Interviewer: The target is a bacterial DUF1488 domain-containing protein: MSNVLIEGRFVVCAACRYGDLIVCGARHYDMVMHSQLRQIREDKLFDFEAVGRAEQGFIDQFGVFMSREEAFKVAKAAGQLNVRRLKTPHPDSTELFSEDLY

The starting nanobody is: QVQLVESGGGLVQAGGSLRLSCAASRSISGFFYIGWYRQAPGKQRELVADIIGDDNIAYADSVKGRFTIARDNAKNTAYLQMNSLKPEDTAVYYCNAVSGRRDDYDLWGQGTQVTVSS

Backbone model:
């Protein structure tokens, strides 16, 4: 595990983590995530009473889940911030939002 | 900027009904997720019911058949109809709304107390 692998990390997409289960989309709770959540609920893979609300975050190109705070650091180091933004970022923000990427 | 205000809580006898409302100060059509949670004294907050989009609804097993969640985008309001209430339903009930927008991505109301007497 060299610094080269860490140096090459990118934020890939938004994700919500329900315990050990991760659902992904372009933005949190978009139609892609909605489709996944519908299937999970139909297959009874989600223990509604035990798991509760999702942890909102992102995944990198290795499929590794990151909090919004971790993802902000990765996106910043990879030059992914402000590529598609049309509004000024909050000066004190240390949390990534999908609108920061696209 | 967007605020959520819960109402409709109170004291009710077992077997009774209450309807909780969660009113938003702006349109809720941009919120993909609306959820109701509750927290009893000494316990962790737990999910009661939620809606993803307009019709992807789920309920905790303990409330299925008794509670109904709905959203009314035209009135900027979500509802939790609570029937056949039990003392075990006593808790503070919270409304949660989630969007992808930075300034209002994960909003919570201040809660409304529901107390069910035997």
């Amino acid at each position: 595990m060299s610094n080269v692998l860490i140096e090459g990390r990118f934020v890939v997409c938004a994700a919500c983590r329900y315990g050990d289960l991760i659902v992904c989309g372009a933005r949190h709770y978009d139609m892609v995530m909605h489709s996944q959540l519908r299937q999970i609920r139909e297959d009874k893979l989600f223990d509604f009473e035990a798991v509760g609300r999702a942890e909102q975050g992102f995944i990198d190109q290795f499929g590794v889940f990151m909090s919004r705070e971790e993802a902000f650091k990765v996106a910043k180091a990879a030059g992914q911030l402000n590529v598609r933004r049309l509004k000024t970022p909050h000066p004190d923000s240390t949390e990534l939002f999908s609108e920061d990427l696209y | 900027q967007v605020q959520l205000v819960e109402s409709g809580g109170g004291l009710v006898q077992a077997g009774g009904s209450l309807r909780l409302s969660c009113a938003a100060s702006r349109s809720i059509s941009g919120f993909f997720y609306i959820g109701w949670y509750r927290q009893a004294p000494g316990k962790q907050r737990e999910l009661v019911a939620d809606i993803i989009g307009d019709d992807n609804i789920a309920y905790a097993d303990s409330v299925k058949g008794r509670f109904t969640i709905a959203r009314d985008n035209a009135k900027n309001t979500a509802y939790l109809q609570m029937n056949s209430l039990k003392p075990e339903d006593t808790a503070v009930y919270y409304c949660n709304a989630v969007s992808g927008r930075r300034d209002d991505y994960d909003l919570w109301g201040q809660g409304t107390q529901v107390t069910v007497s035997s």

How does it sit?

Designer: Structures and binding outcomes here are all computed, not measured, and numbering runs sequentially along each chain. The binder's CDR2 lies against the target helix bearing His34, Leu37, Arg38 and Arg41. CDR1 meets target Tyr29, CDR3 reaches target Phe97 and Asp100, and the framework rests near target Phe48 and Arg53.

Interviewer: The first round is Asn56Tyr. Binder Asn56 touches target His34 and Arg38, with a backbone hydrogen bond to Arg41.

Designer: The predicted effect is negative. No reliable pose emerges, though a bulky ring may fit poorly against this helix.

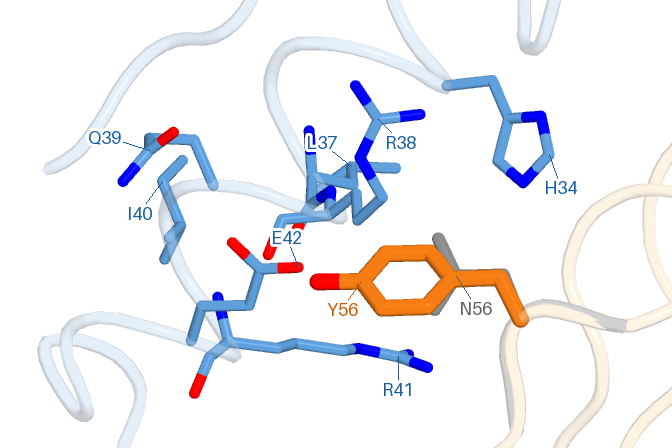
Asn56Tyr overlaid on the earlier pose near target His34, Arg38 and Arg41, with the old side chain gray, the new orange and target residues blue. Dashes in these pictures mark polar contacts in a single prediction; only those that persist from model to model count as bonds in the text.

Interviewer: What about Ile52Lys/Arg102Thr? Ile52 contacts target His34 and Leu37, while Arg102 engages target Ser93, Phe97 and Asp100.

Designer: That is a large predicted loss, with the placement uncertain. Lysine brings positive charge toward an arginine-rich helix, and threonine cannot keep the Asp100 salt bridge. Either could be responsible.

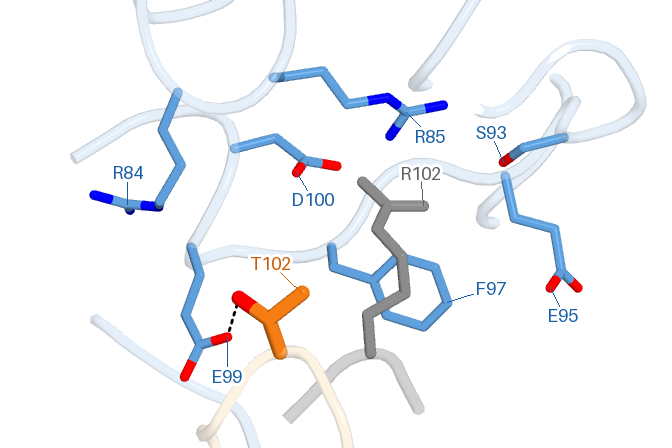
Arg102Thr near target Ser93, Phe97 and Asp100.

Interviewer: And Ala58Gln/Tyr105Glu? Ala58 rests against target Arg41 and Phe48, and Tyr105 against target Phe97.

Designer: The modelled interaction gets weaker. Without a trustworthy pose, crowding at 58 and lost ring contact at 105 are only guesses.

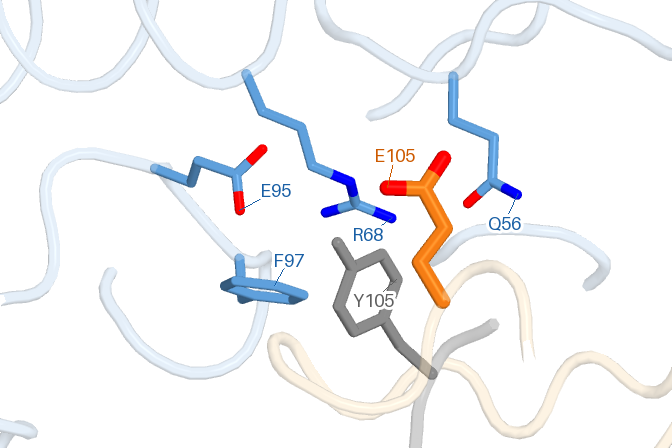
Tyr105Glu overlaid on the earlier pose near target Glu95 and Phe97.

Interviewer: Next is Asn56Asp/Asn96Asp, changing that helix contact and a CDR3 residue that grazes target Arg53.

Designer: The pair is expected to reduce affinity. Acids near arginines look sensible, but the pose is unresolved, so contacts cannot explain the loss or assign it to either edit.

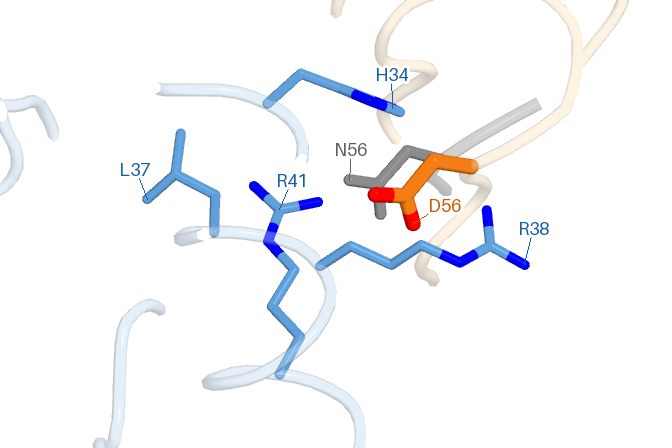
Asn56Asp beside target His34, Arg38 and Arg41.

Interviewer: How does Ile52Leu/Asn56Gln fare? Both original residues touch target His34.

Designer: It gives a large predicted gain and becomes the baseline. Leu52 nestles against target Leu37 and Val51, and Gln56 hydrogen-bonds to the backbone of target Arg38. Binder Tyr33 moves from target Tyr29 to Val51 and Gly52, while binder Phe32 picks up target His34. The pair seems to seat both loops better, though neither edit can take sole credit.

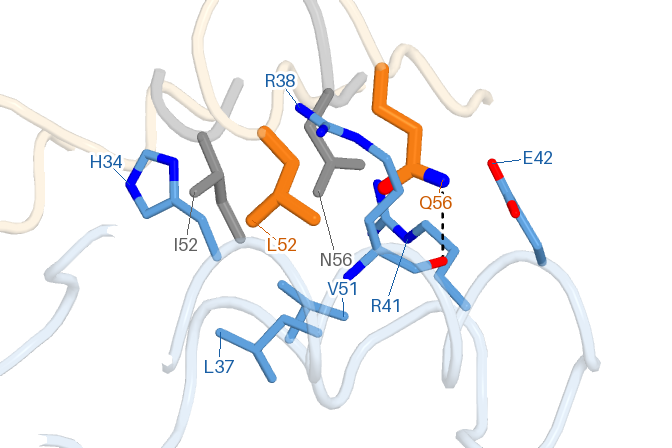
Ile52Leu/Asn56Gln among target Leu37, Arg38 and Val51.

Interviewer: Then Phe32Trp/Asp50Glu? Phe32 now touches target Tyr29, His34 and Leu37, and Asp50 forms a salt bridge with target Arg41.

Designer: This is predicted to be very damaging, and no dependable pose is found. Both edits keep the chemistry but add size, so one or both sites may lack room.

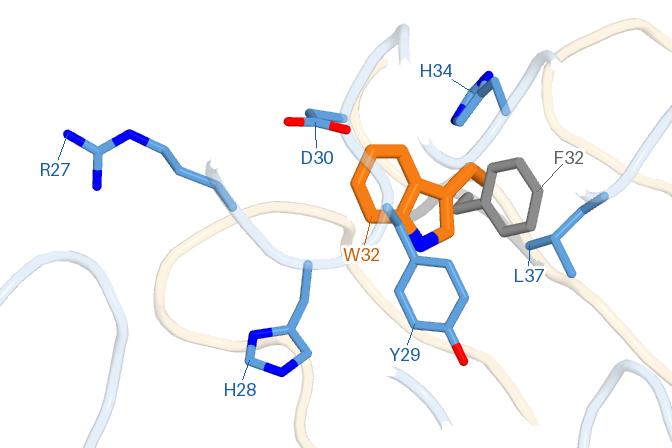
Phe32Trp overlaid on the earlier pose near target Tyr29, His34 and Leu37.

Interviewer: Consider Tyr33Met/Leu52Met. Both current residues contact target Val51.

Designer: Predicted affinity falls. Met33 only brushes target Arg41, and Met52 lies against target His34 and Arg41. Flexible chains apparently cover the Val51 patch less well than a ring and a branched chain.

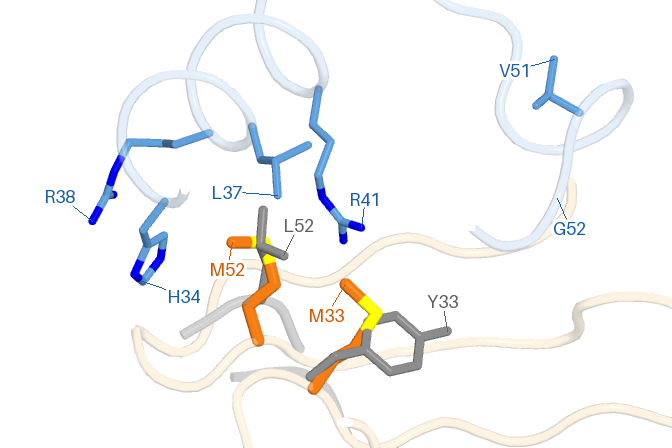
Tyr33Met/Leu52Met near target His34, Arg41 and Val51.

Interviewer: What happens with Gln56Ser, at the hydrogen bond to target Arg38's backbone?

Designer: The modelled interaction gets much weaker. Ser56 makes no lasting contact, the pose shifts, and binder Tyr33 leaves target Val51 and Gly52. Serine is probably too short to hold the helix.

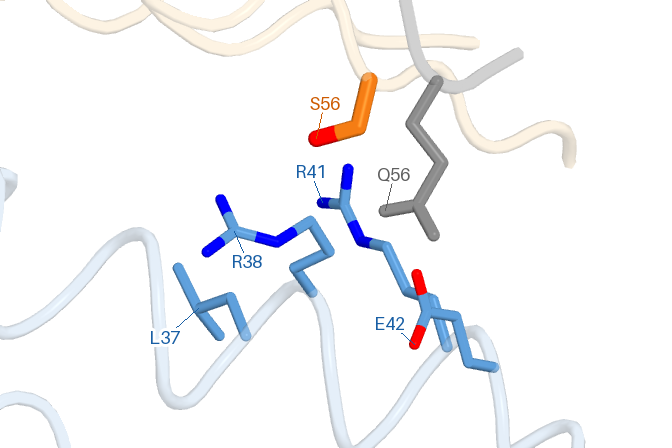
Gln56Ser near target Arg38 and Arg41.

Interviewer: And Ala58Asp, where the methyl group meets target Phe48?

Designer: It is a predicted loss. Asp58 hardly reaches target Arg41, and the Phe48 contact goes. A small nonpolar group likely suits that aromatic neighbor better than a charge.

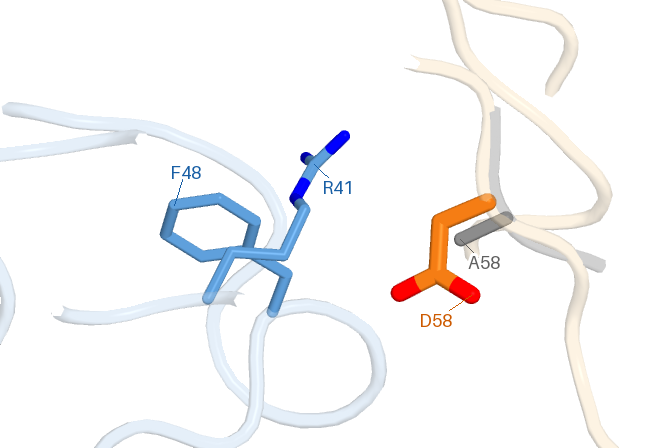
Ala58Asp beside target Arg41 and Phe48.

Interviewer: Now Ser99Asn/Tyr105Asp. Ser99 has a backbone hydrogen bond to target Gln56, while Tyr105 touches target Phe97 and hydrogen-bonds to Glu95.

Designer: The predicted effect is strongly negative. The binder shifts, leaving Asn99 just grazing target His28 and Asp105 without a stable partner. Repulsion from Glu95 is plausible, but the edits cannot be separated.

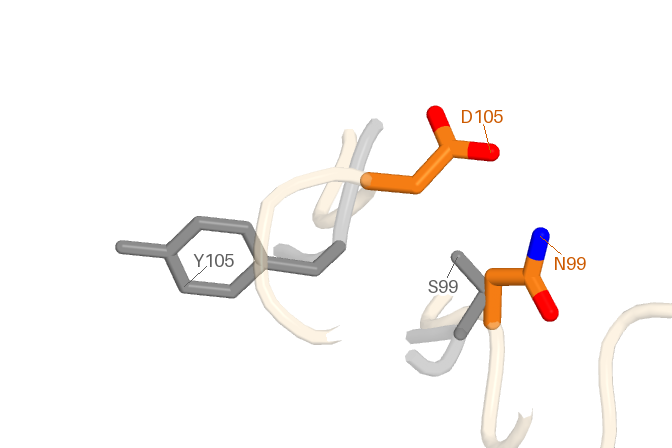
Ser99Asn/Tyr105Asp with the two binders overlaid and no target residue drawn.

Interviewer: What of Tyr33Phe/Asp106Tyr? Tyr33 covers target Val51 and Gly52, and Asp106 pairs with target Arg53.

Designer: Together they are expected to reduce affinity. Phe33 keeps the ring's contacts, but Tyr106 only skims target Gly52 and Arg53, and binder Tyr37 and Asn96 lose their hydrogen bonds to Arg53. Disrupting that polar cluster is the likelier cause.

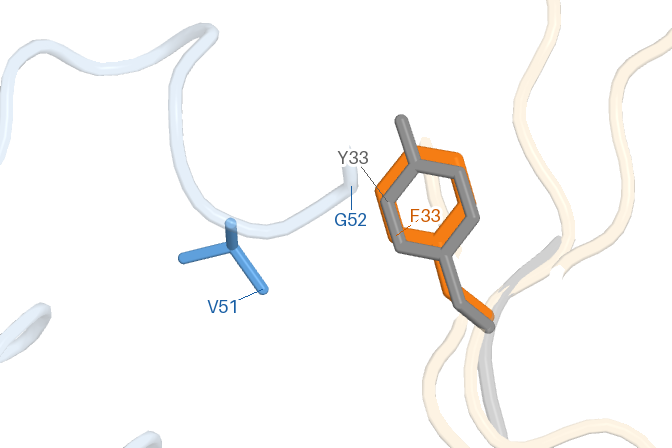
Tyr33Phe beside target Val51 and Gly52.

Interviewer: And Gln56Asp, again at the contact with target Arg38?

Designer: It is predicted to be advantageous and carries forward. Asp56 forms salt bridges with target Arg38 and Arg41, hydrogen-bonds to His34, and makes a backbone hydrogen bond to Arg41. Its charge appears to complement the basic helix. The earlier loss with Asp56 may therefore reflect Asn96Asp, or having isoleucine at 52.

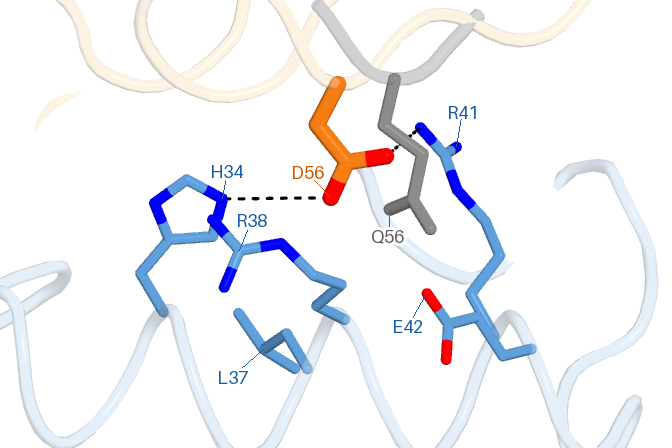
Gln56Asp among target His34, Arg38 and Arg41.

Interviewer: Next comes Tyr105Arg, replacing the ring beside target Glu95 and Phe97.

Designer: The modelled interaction gets stronger, and this joins the baseline. Arg105 keeps the Phe97 contact, adds target Gln56 and forms a salt bridge with Glu95. That pairing seems to outweigh the like charge of target Arg68 nearby.

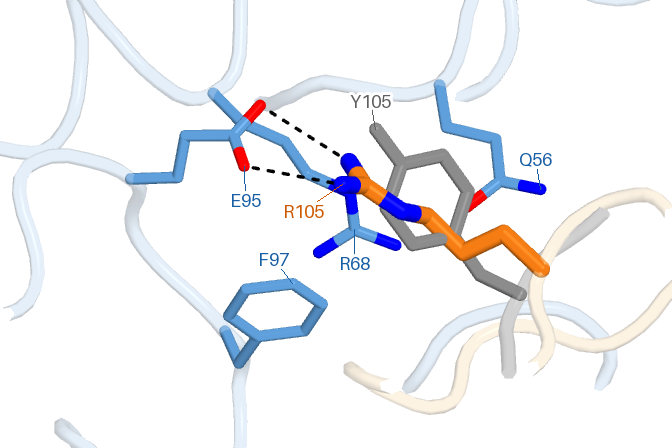
Tyr105Arg among target Gln56, Arg68, Glu95 and Phe97.

Interviewer: What about Tyr33Glu/Arg105Tyr, changing the ring on target Val51 and the partner of target Glu95?

Designer: A large loss is predicted. Tyr105 still touches Phe97 and hydrogen-bonds to Glu95, but Glu33 scarcely contacts target Tyr18, and binder Leu52 loses target His34 and Val51. Undoing the salt bridge presumably costs something, and placing a charge at the nonpolar patch probably adds to it.

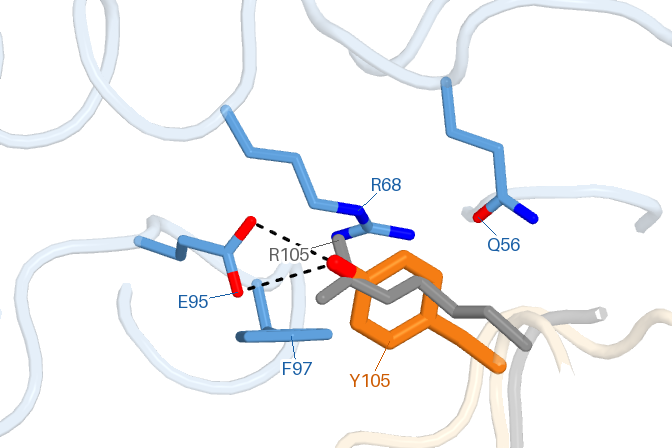
Arg105Tyr near target Arg68, Glu95 and Phe97.

Interviewer: And Tyr33Thr alone, over target Val51 and Gly52?

Designer: It is predicted to be damaging. Thr33 has no consistent target contact, which suggests the position needs a ring's reach and breadth.

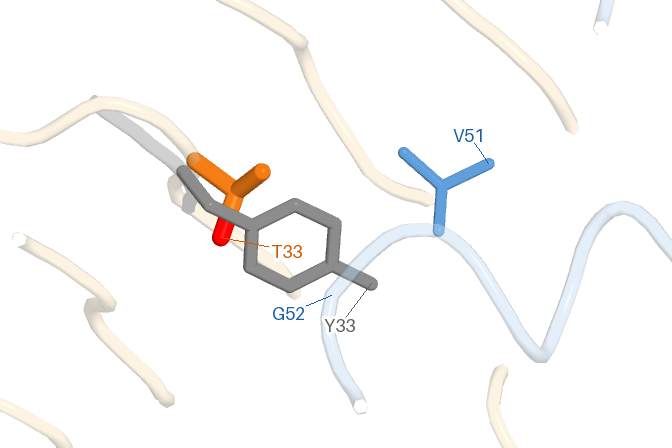
Tyr33Thr near target Val51 and Gly52.

Interviewer: How about Asp56Thr/Ile57Leu? Asp56 pairs with target Arg38 and Arg41, and Ile57 lightly touches Arg41.

Designer: The predicted effect is negative. Thr56 merely leans on Arg38, and Leu57 finds no steady partner. The lost salt bridges are the likeliest explanation.

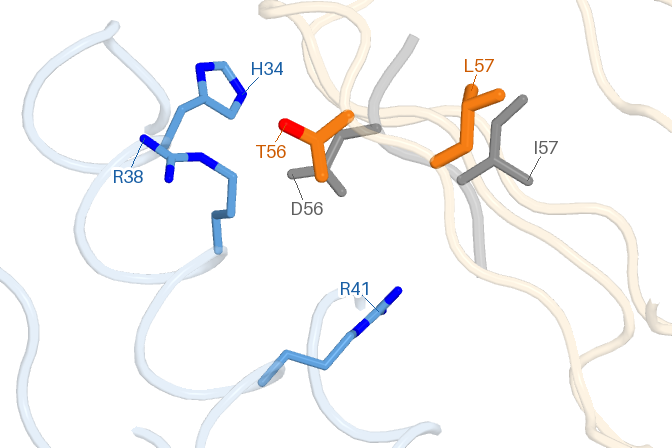
Asp56Thr/Ile57Leu near target His34, Arg38 and Arg41.

Interviewer: Then Arg102Tyr? The arginine contacts target His90 and Phe97, hydrogen-bonds to Ser93 and pairs with Asp100.

Designer: This is expected to reduce affinity sharply. Tyr102 only grazes target Glu99, and the pose moves, pulling binder Phe32 off target His34 and Leu37. Arg102 appears to anchor the whole arrangement.

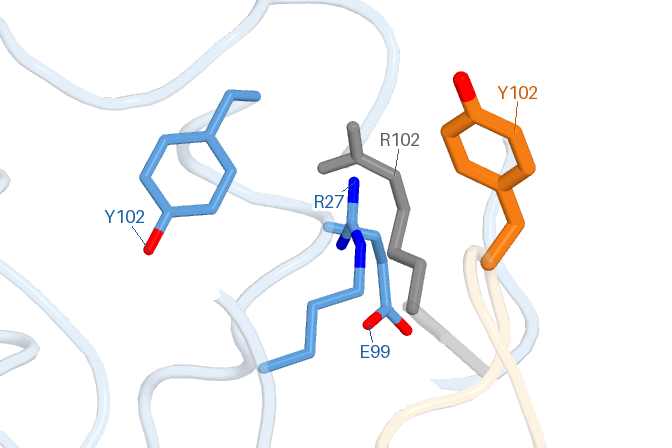
Arg102Tyr with the two binders overlaid, near target Arg27 and Glu99.

Interviewer: And Phe32Tyr/Val98Asp? Both current residues touch target Tyr29.

Designer: The modelled interaction gets weaker. Tyr32 keeps its contacts and hydrogen-bonds to target His34, but binder Leu52 and Asp56 lose their hold on that histidine. Asp98 trades Tyr29 for a hydrogen bond to target Gln56. The new bonds apparently fail to repay what they displace.

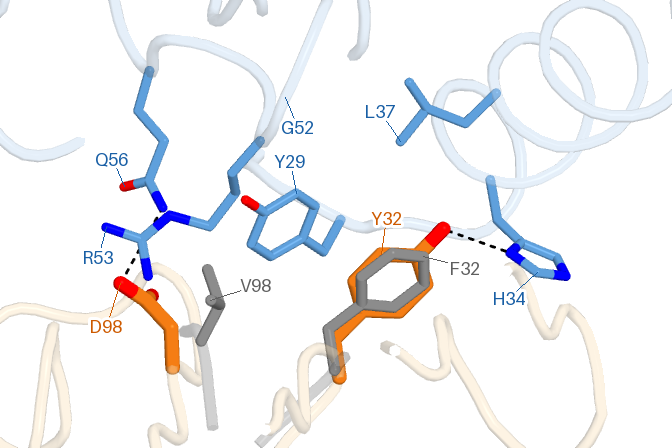
Phe32Tyr/Val98Asp near target Tyr29, His34 and Gln56.

Interviewer: Which design comes out best overall?

Designer: The one carrying Ile52Leu/Asn56Asp/Tyr105Arg. It has a confidently modelled interface and a large predicted gain over the start.

Its sequence is: QVQLVESGGGLVQAGGSLRLSCAASRSISGFFYIGWYRQAPGKQRELVADILGDDDIAYADSVKGRFTIARDNAKNTAYLQMNSLKPEDTAVYYCNAVSGRRDDRDLWGQGTQVTVSS

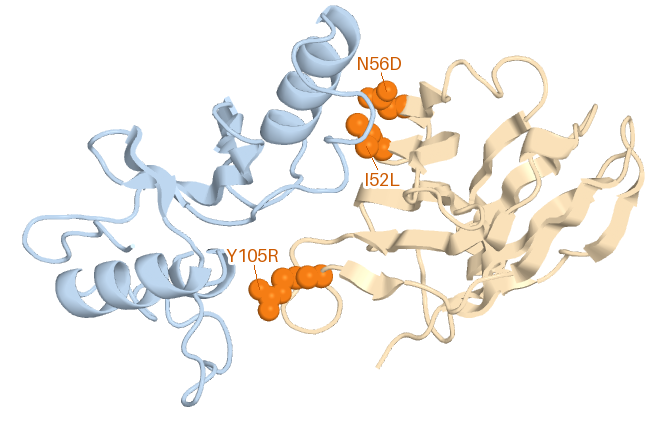
The final complex, with the target pale blue, the binder pale orange and the changed side chains as orange spheres.

Interviewer: So what does this target want from a binder?

Designer: The predictions favor matched charges around a nonpolar patch. Binder Asp50 and Asp56 meet the target's basic helix, and Asp106 meets target Arg53. Binder Arg102 and Arg105 flank target Phe97 and pair with Asp100 and Glu95. For the patch formed by target Tyr29, Leu37 and Val51, the favored binder residues are Phe32, Tyr33, Leu52 and Val98, with little Ala58 against target Phe48.

Single edits argue against serine or tyrosine at binder position 56, aspartate at 58, threonine at 33 and tyrosine at 102. Paired edits suggest, less firmly, avoiding extra bulk at 32 and 50, acids at 33, 98 and 105, and losing the acid at 106.